Scientist: The target is a fungal DUF1748-domain-containing protein.

Target sequence: MWGKLFHYTVDAMLVTTVLAGIKRNTGLQPATSKIENADVRGYVEKYLQLGERVLDESLPYMKVSPFFEDEN

Starting binder sequence: SEEELDEILAMAEAELDAIAEAAGNSPDAKEIVKGGKLSLRRLKRFLKILMRIAAPNDLKLRRSIITNFKVAVVILINIVKALN

Predicted complex (target, then binder):
């Protein structure tokens, strides 16, 4: 089974998705402009963009979920 | 508050257990669910730390953290369903 790969992939995806949601709710985002290495900065920015896409694709599942009954 | 994260996790783990039961409690289904529970527990710890570091009195940020943990839970549950 994909124990280690599953954990790594899922954890990373969930983290970037939560960061995207926080950015949308608050405007706060990681300060990637302070990363000096352009390759690292580019990778981090692409990783954060993945979170935005996952969040967008997850929205239909939120509408039918019991977890969003009291969102005030 | 931070206790809301614990409550959300408890609900999520119950939902994940139900997925394993629907799959007949096969060894593969149980392992996928166990992995999912561990992933959510680690995310909860991360968000509790973020909640205390970023802004203890910033209610908007704290609410956003709770809401987005719920989002992550829904995403994970659906990943687990898809794998079973």
């Amino acid at each position: 089974m994909w124990g280690k790969l599953f954990h790594y992939t899922v954890d990373a995806m969930l983290v970037t998705t939560v960061l995207a949601g926080i950015k949308r709710n608050t405007g706060l985002q990681p300060a990637t402009s302070k990363i000096e290495n352009a390759d690292v900065r580019g990778y981090v920015e692409k990783y954060l963009q993945l979170g935005e896409r996952v969040l967008d694709e997850s929205l239909p599942y939120m509408k039918v979920s019991p977890f969003f009954e009291d969102e005030n | 508050s931070e206790e809301e994260l614990d409550e959300i996790l408890a609900m999520a783990e119950a939902e994940l257990d139900a997925i394993a039961e629907a799959a007949g409690n096969s060894p593969d289904a149980k392992e996928i669910v166990k992995g999912g529970k561990l992933s959510l527990r680690r995310l909860k710890r991360f968000l509790k730390i973020l909640m205390r570091i970023a802004a203890p009195n910033d209610l908007k940020l704290r609410r956003s953290i709770i809401t987005n943990f719920k989002v992550a839970v829904v995403i994970l549950i659906n990943i687990v369903k898809a794998l079973n």

Colleague: The structures and the binding outcomes judged from them are all computed, not measured.

Scientist: What do M11E in the binder's first helix and S39R in its second do?

Colleague: Predicted binding is about unchanged, so the starting design remains the current lead. Glu11 lies against target Phe67, as methionine does. Ser39 hydrogen-bonds to target Asp11, while the longer, positive arginine forms a salt bridge with it, hydrogen-bonds to target His7 and reaches Trp2 and Val10. The extra contacts bring no net gain.

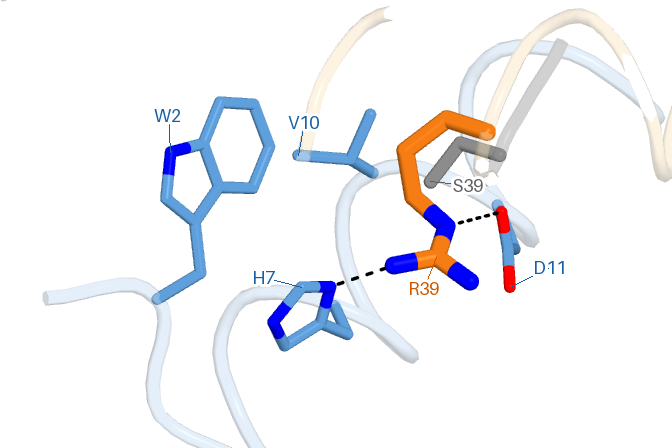
S39R is shown with the old side chain in gray, the new one in orange, and target Trp2, His7, Val10 and Asp11 in blue. In every panel, a dashed line is a polar contact in that particular model; only those that persist from model to model count as bonds in the text.

Scientist: What about M11E with I8T, both in the first helix?

Colleague: This design comes out level in the prediction and is not kept. Both positions still touch target Phe67, which suggests that this part of the contact tolerates more polar side chains.

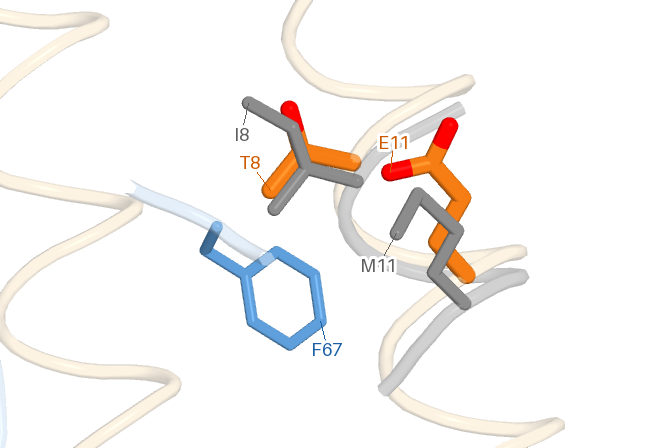
M11E and I8T are shown beside target Phe67.

Scientist: And M11E with L5P, near the start of that helix?

Colleague: Predicted binding is greatly improved, and this becomes the current lead. Neither leucine nor proline at position 5 has a lasting target contact, and Glu11 stays on target Phe67. Binder Ile65 gains target Ile22, while binder Leu43 loses target Val18. Since the earlier pairings with M11E change little, proline probably matters, alone or with the glutamate, but the contacts don't explain so large a gain.

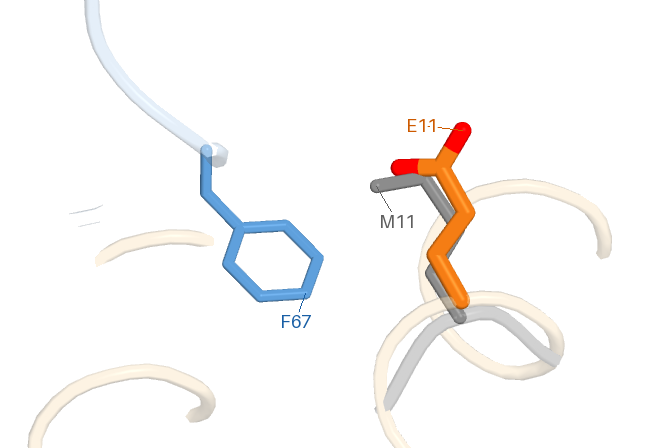
M11E is shown next to target Phe67.

Scientist: With those carried forward, how do N68Q and V73I in the third helix fare?

Colleague: They make little difference to predicted binding, and neither is kept. Gln68 retains asparagine's contacts with target Val18 and Gly21 but lacks its hydrogen bond to Asn25, perhaps because the amide sits one carbon farther out. Ile73 meets target Phe67 as valine does.

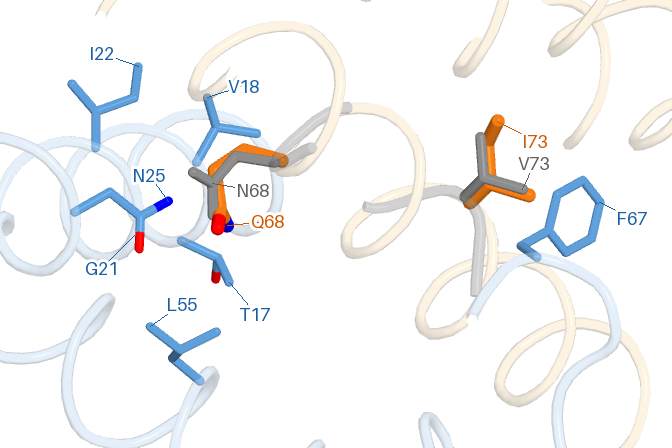
N68Q and V73I appear with target Val18, Gly21, Asn25 and Phe67.

Scientist: What happens with S39R and, in the third helix, L76N?

Colleague: That is a better predicted binder and takes over as the current lead. Arg39 trades serine's hydrogen bond to target Asp11 for one to His7, and rests against Val10. The polar Asn76 only grazes target Leu14, where leucine packs. Binder Phe46 also gains target Val15, and binder Leu43 loses target Leu14. Arginine's long stem and hydrogen-bonding tip may suit this mixed surface, though neither mutation can take sole credit.

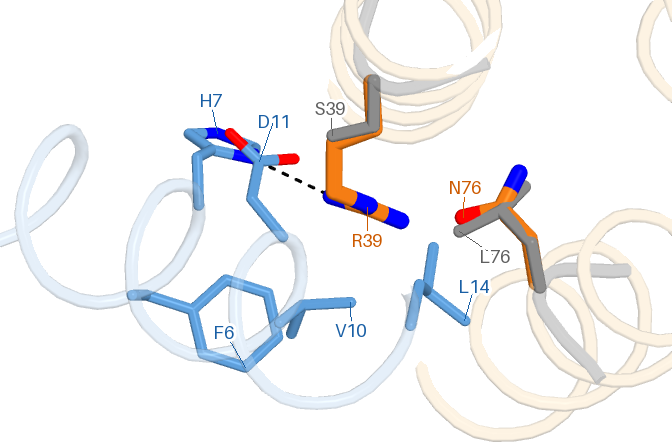
S39R and L76N are shown with target His7, Val10, Asp11 and Leu14.

Scientist: How about A12W in the first helix and V74L in the third?

Colleague: The design falls far behind in the prediction. Binder Val74 nestles among target Tyr61, Met62, Ser65, Phe67 and Phe68, whereas leucine holds none of them consistently. Ala12 brushes target Phe67, and tryptophan finds no stable contact. Both sites may be too tight for larger residues.

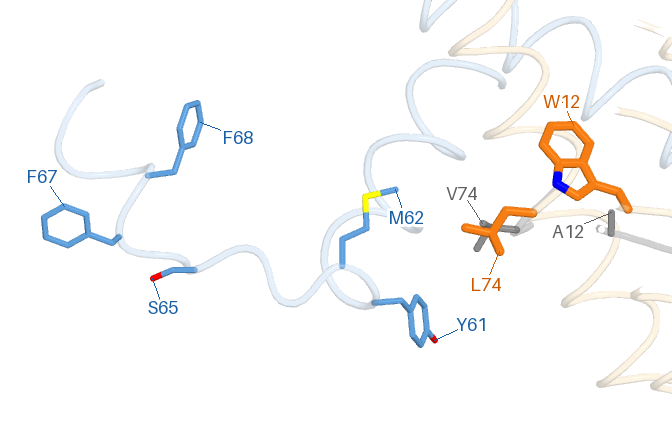
V74L and A12W appear with target Tyr61, Met62, Ser65, Phe67 and Phe68.

Scientist: What about R39E with V71Y in the third helix?

Colleague: The pair is computed to be strongly unfavorable. Glu39 loses the hydrogen bond to target His7 and puts a negative charge near target Asp11, whose salt bridge with binder Arg42 disappears. Tyr71 keeps valine's partners, target Met62 and Phe68. Charge repulsion is a plausible cause, although tyrosine's bulk could contribute.

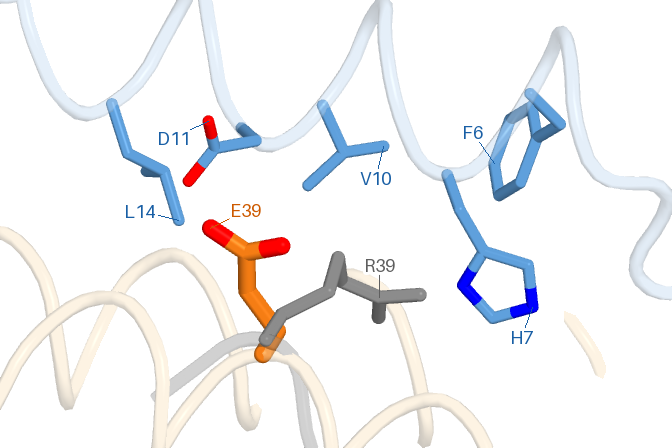
R39E is shown near target His7, Val10, Asp11 and Leu14.

Scientist: And A12L with L61F, early in the third helix?

Colleague: Predicted binding is sharply reduced. Phe61 keeps leucine's contact with target Leu28 and adds Ile22. However, Leu12 makes no lasting contact, and binder Glu11, Glu15 and Val73 all lose target Phe67. A larger residue at position 12 may disturb how the first and third helices meet that ring.

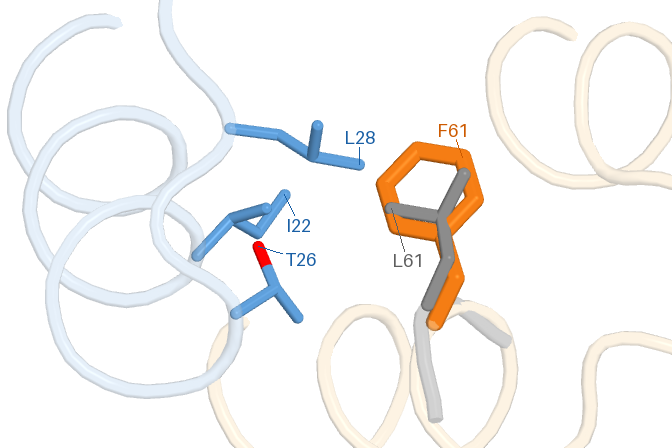
L61F is drawn with target Ile22, Thr26 and Leu28.

Scientist: What comes of A12R with F46W in the second helix?

Colleague: It is a much poorer predicted binder. Trp46 loses phenylalanine's contact with target Val15, and Arg12 finds no steady partner. Binder Glu11 and Glu15 again lose target Phe67. Aromatic, aliphatic and charged replacements for Ala12 all accompany large losses, which points to size, though each comes with a second mutation.

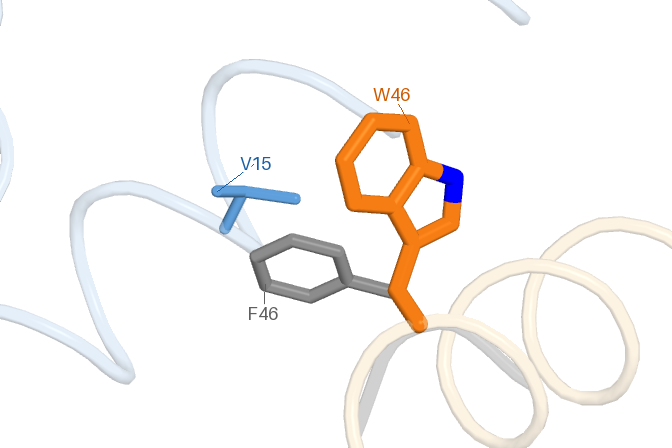
F46W is shown with target Val15.

Scientist: How do S64W and V71M, both in the third helix, compare with the current lead?

Colleague: They come out behind in the prediction. Trp64 touches target Asn25 and Thr26 but loses serine's hydrogen bond to Asn25, and binder Lys60 leaves target Thr26. Met71 keeps target Met62 and reaches Thr17 and Leu55, but gives up Phe68. The longer reach apparently doesn't replace the fit of the smaller residues.

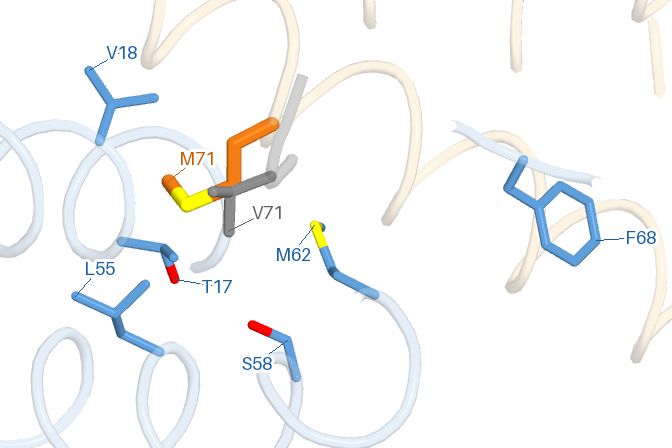
V71M appears among target Thr17, Leu55, Met62 and Phe68.

Scientist: What about R39L with N78L, late in the third helix?

Colleague: These are expected to hurt badly. In the current lead, Arg39 hydrogen-bonds to target His7 and Asn78 lies against target Tyr61. A leucine side chain cannot make that bond, but the prediction doesn't place this binder reliably, so its contacts can't explain the loss.

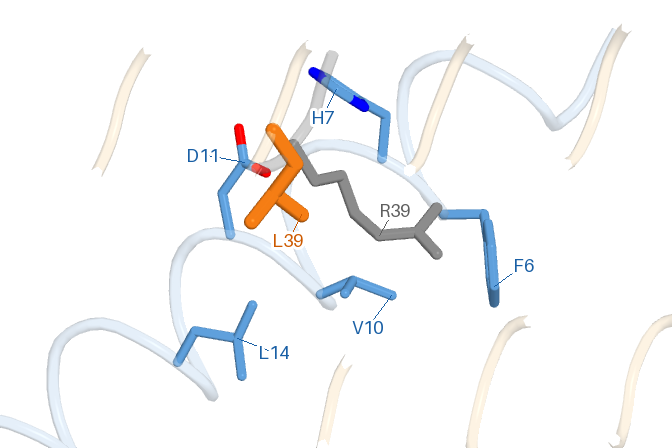
R39L is drawn with target His7, Val10 and Asp11.

Scientist: And S64Q with N76L, which restores the original leucine?

Colleague: Predicted binding is reduced. Gln64 preserves the hydrogen bond to target Asn25 and adds contact with Thr26, but binder Asn68 loses its own bond to Asn25 and binder Lys60 loses Thr26. Leu76 skims target Trp2 and Val10 in place of Leu14. Glutamine may crowd its neighbors, though the reversion could also matter.

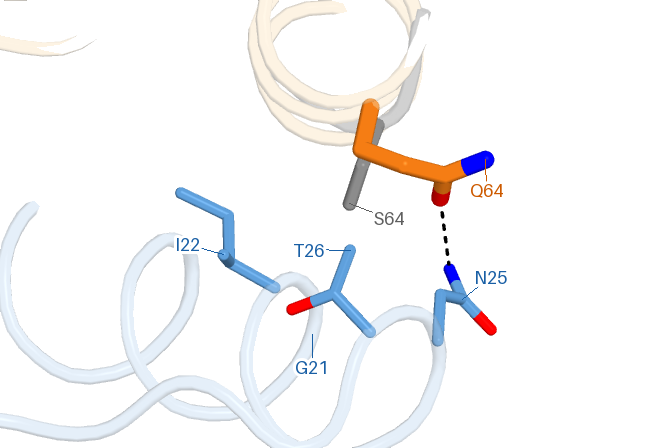
S64Q is shown beside target Asn25 and Thr26.

Scientist: What do R39Q and N68L do together?

Colleague: They put the design far behind in the prediction. Gln39 still hydrogen-bonds to target His7 and touches Val10, but carries no charge. Leu68 keeps target Val18 and Gly21 and adds Ile22, while losing the hydrogen bond to Asn25. Binder Phe46 and Leu47 also lose target Val15 and Val18. That bond alone is unlikely to explain the drop, since the earlier N68Q design loses it at no clear cost.

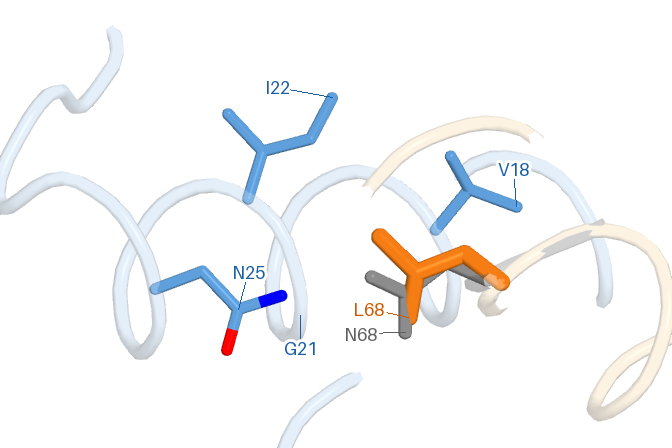
N68L appears with target Val18, Gly21, Ile22 and Asn25.

Scientist: How about I65R and V74L in the third helix?

Colleague: The combination is computed to be highly unfavorable. It yields no trustworthy arrangement of the complex, so the new contacts are unknown. A charge replaces the nonpolar Ile65 that meets target Ile22, and leucine again replaces the compact valine amid the target's aromatic rings. Both V74L designs do very poorly, which casts suspicion on that mutation without isolating it.

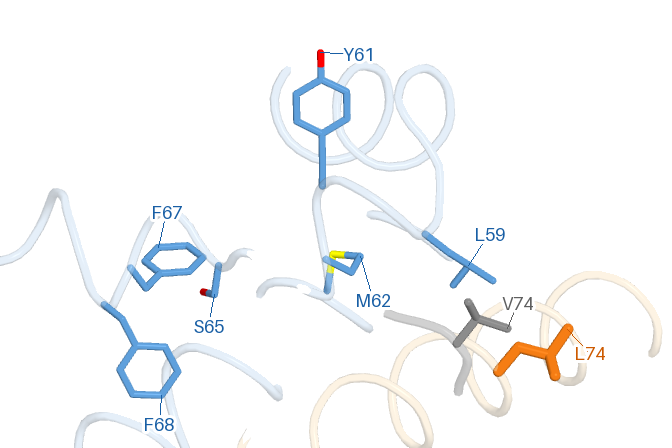
V74L is drawn with target Tyr61, Met62, Ser65, Phe67 and Phe68.

Scientist: What about L47K in the second helix and L61N in the third?

Colleague: That gives a poorer predicted binder. Lys47 loses leucine's hold on target Val18. Leu61 rests against target Leu28, whereas asparagine only brushes it and Thr26. Both leucines cover nonpolar target residues, which polar replacements probably bury less well.

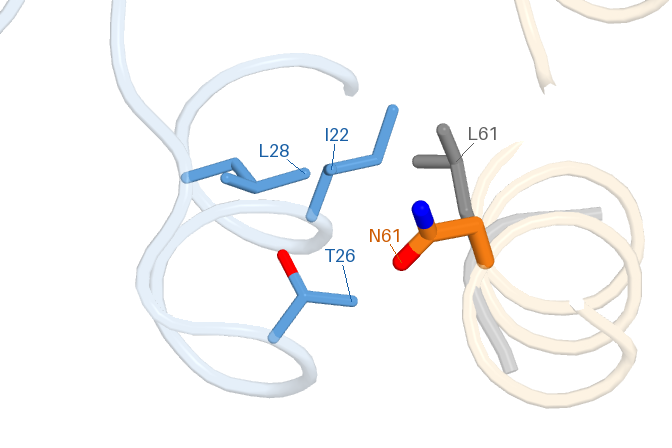
L61N is shown near target Ile22, Thr26 and Leu28.

Scientist: And the reversion R39S combined with N68Q?

Colleague: Together they are expected to hurt. Ser39 hydrogen-bonds to target Asp11 in place of arginine's contacts with His7 and Val10, and binder Phe46 loses target Val15. Gln68 again stays on target Val18 and Gly21 without bonding to Asn25. Because N68Q is tolerated in its earlier pairing, losing arginine seems the likelier cause.

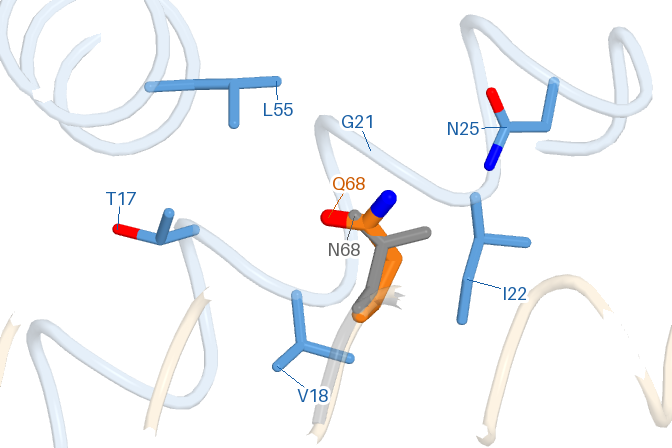
N68Q appears with target Val18, Gly21 and Asn25.

Scientist: What happens with R42K in the second helix and I66K in the third?

Colleague: Predicted binding is essentially unchanged, so the current lead stands. Lys42 preserves arginine's salt bridge with target Asp11, suggesting that either positive residue serves. Position 66 has no persistent target contact as isoleucine or lysine.

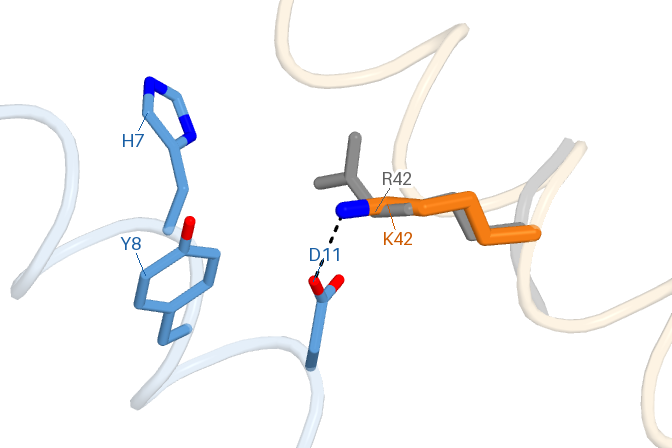
R42K is shown with target His7, Tyr8 and Asp11.

Scientist: How does R42Y fare alongside R39S?

Colleague: This design comes out behind in the prediction. The uncharged Tyr42 loses the salt bridge to target Asp11 and finds no stable substitute. Ser39 hydrogen-bonds to that aspartate but gives up target His7 and Val10. Removing both positive charges near an acidic residue is a reasonable explanation.

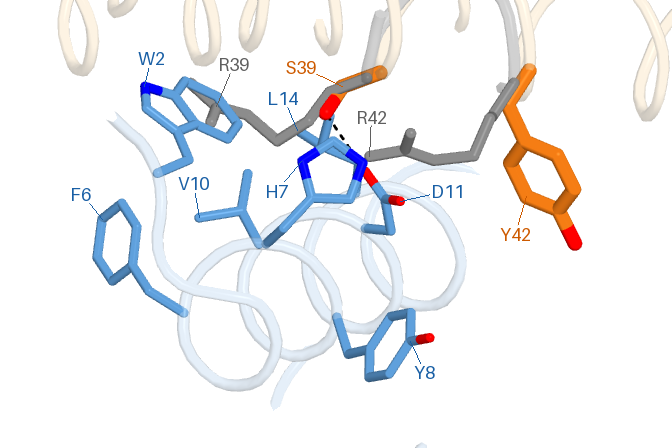
R39S and R42Y are drawn with target His7, Val10 and Asp11.

Scientist: And R42L with S64M?

Colleague: Predicted binding is greatly reduced. Leu42 loses the salt bridge to target Asp11, although binder Arg39 forms one instead. Met64 touches target Asn25 without serine's hydrogen bond, and binder Phe46, Lys60 and Leu61 lose target Val15, Thr26 and Leu28, respectively. The replacement bridge apparently can't offset such widespread losses.

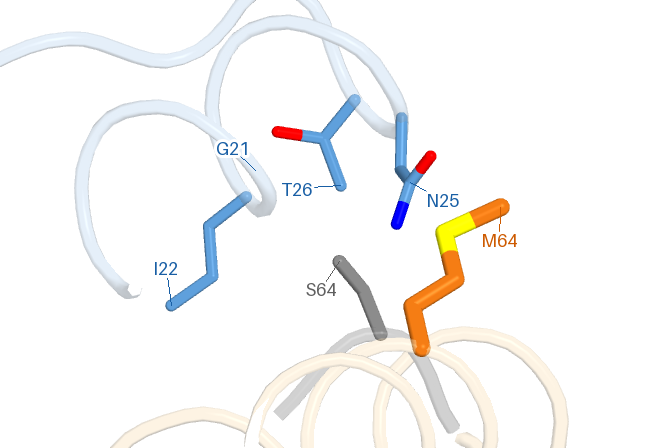
S64M is shown near target Gly21, Ile22, Asn25 and Thr26.

Scientist: Which design is best overall?

Colleague: The one carrying L5P, M11E, S39R and L76N. It comes out far ahead of the start in the prediction, and its interface is modelled with confidence.

Its sequence is: SEEEPDEILAEAEAELDAIAEAAGNSPDAKEIVKGGKLRLRRLKRFLKILMRIAAPNDLKLRRSIITNFKVAVVININIVKALN

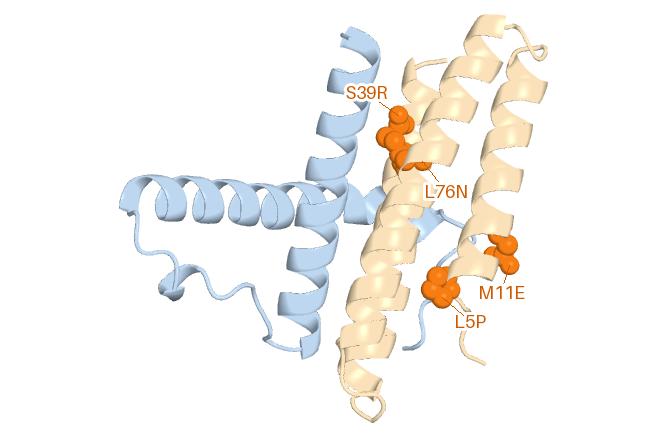
The whole complex shows the target in pale blue and the binder in pale orange, with L5P, M11E, S39R and L76N as orange spheres.

Scientist: So what does this target want from a binder?

Colleague: The predictions favor a third helix that carries most of the interface, with compact nonpolar residues at 71, 73, 74 and 77 against the patch around target Met62, Phe67 and Phe68. Val74 sits at its center. Binder Phe46, Leu47, Leu61, Ile65 and Ile75 cover the target's nonpolar residues from Leu14 to Leu28.

For the polar sites, they favor Arg39 at target His7, arginine or lysine at binder position 42 opposite target Asp11, and a small hydrogen-bonding Ser64 beside target Asn25, with an amide at binder position 68. Pro5 with Glu11, and Asn76 with Arg39, are favored as pairs, with their separate contributions unresolved.

They disfavor designs that enlarge binder positions 12, 64, 71 or 74, make 47, 61 or 65 polar, or remove or reverse the positive charges near target Asp11. Since the mutations come in pairs, these preferences are inferences, strongest where a pattern repeats.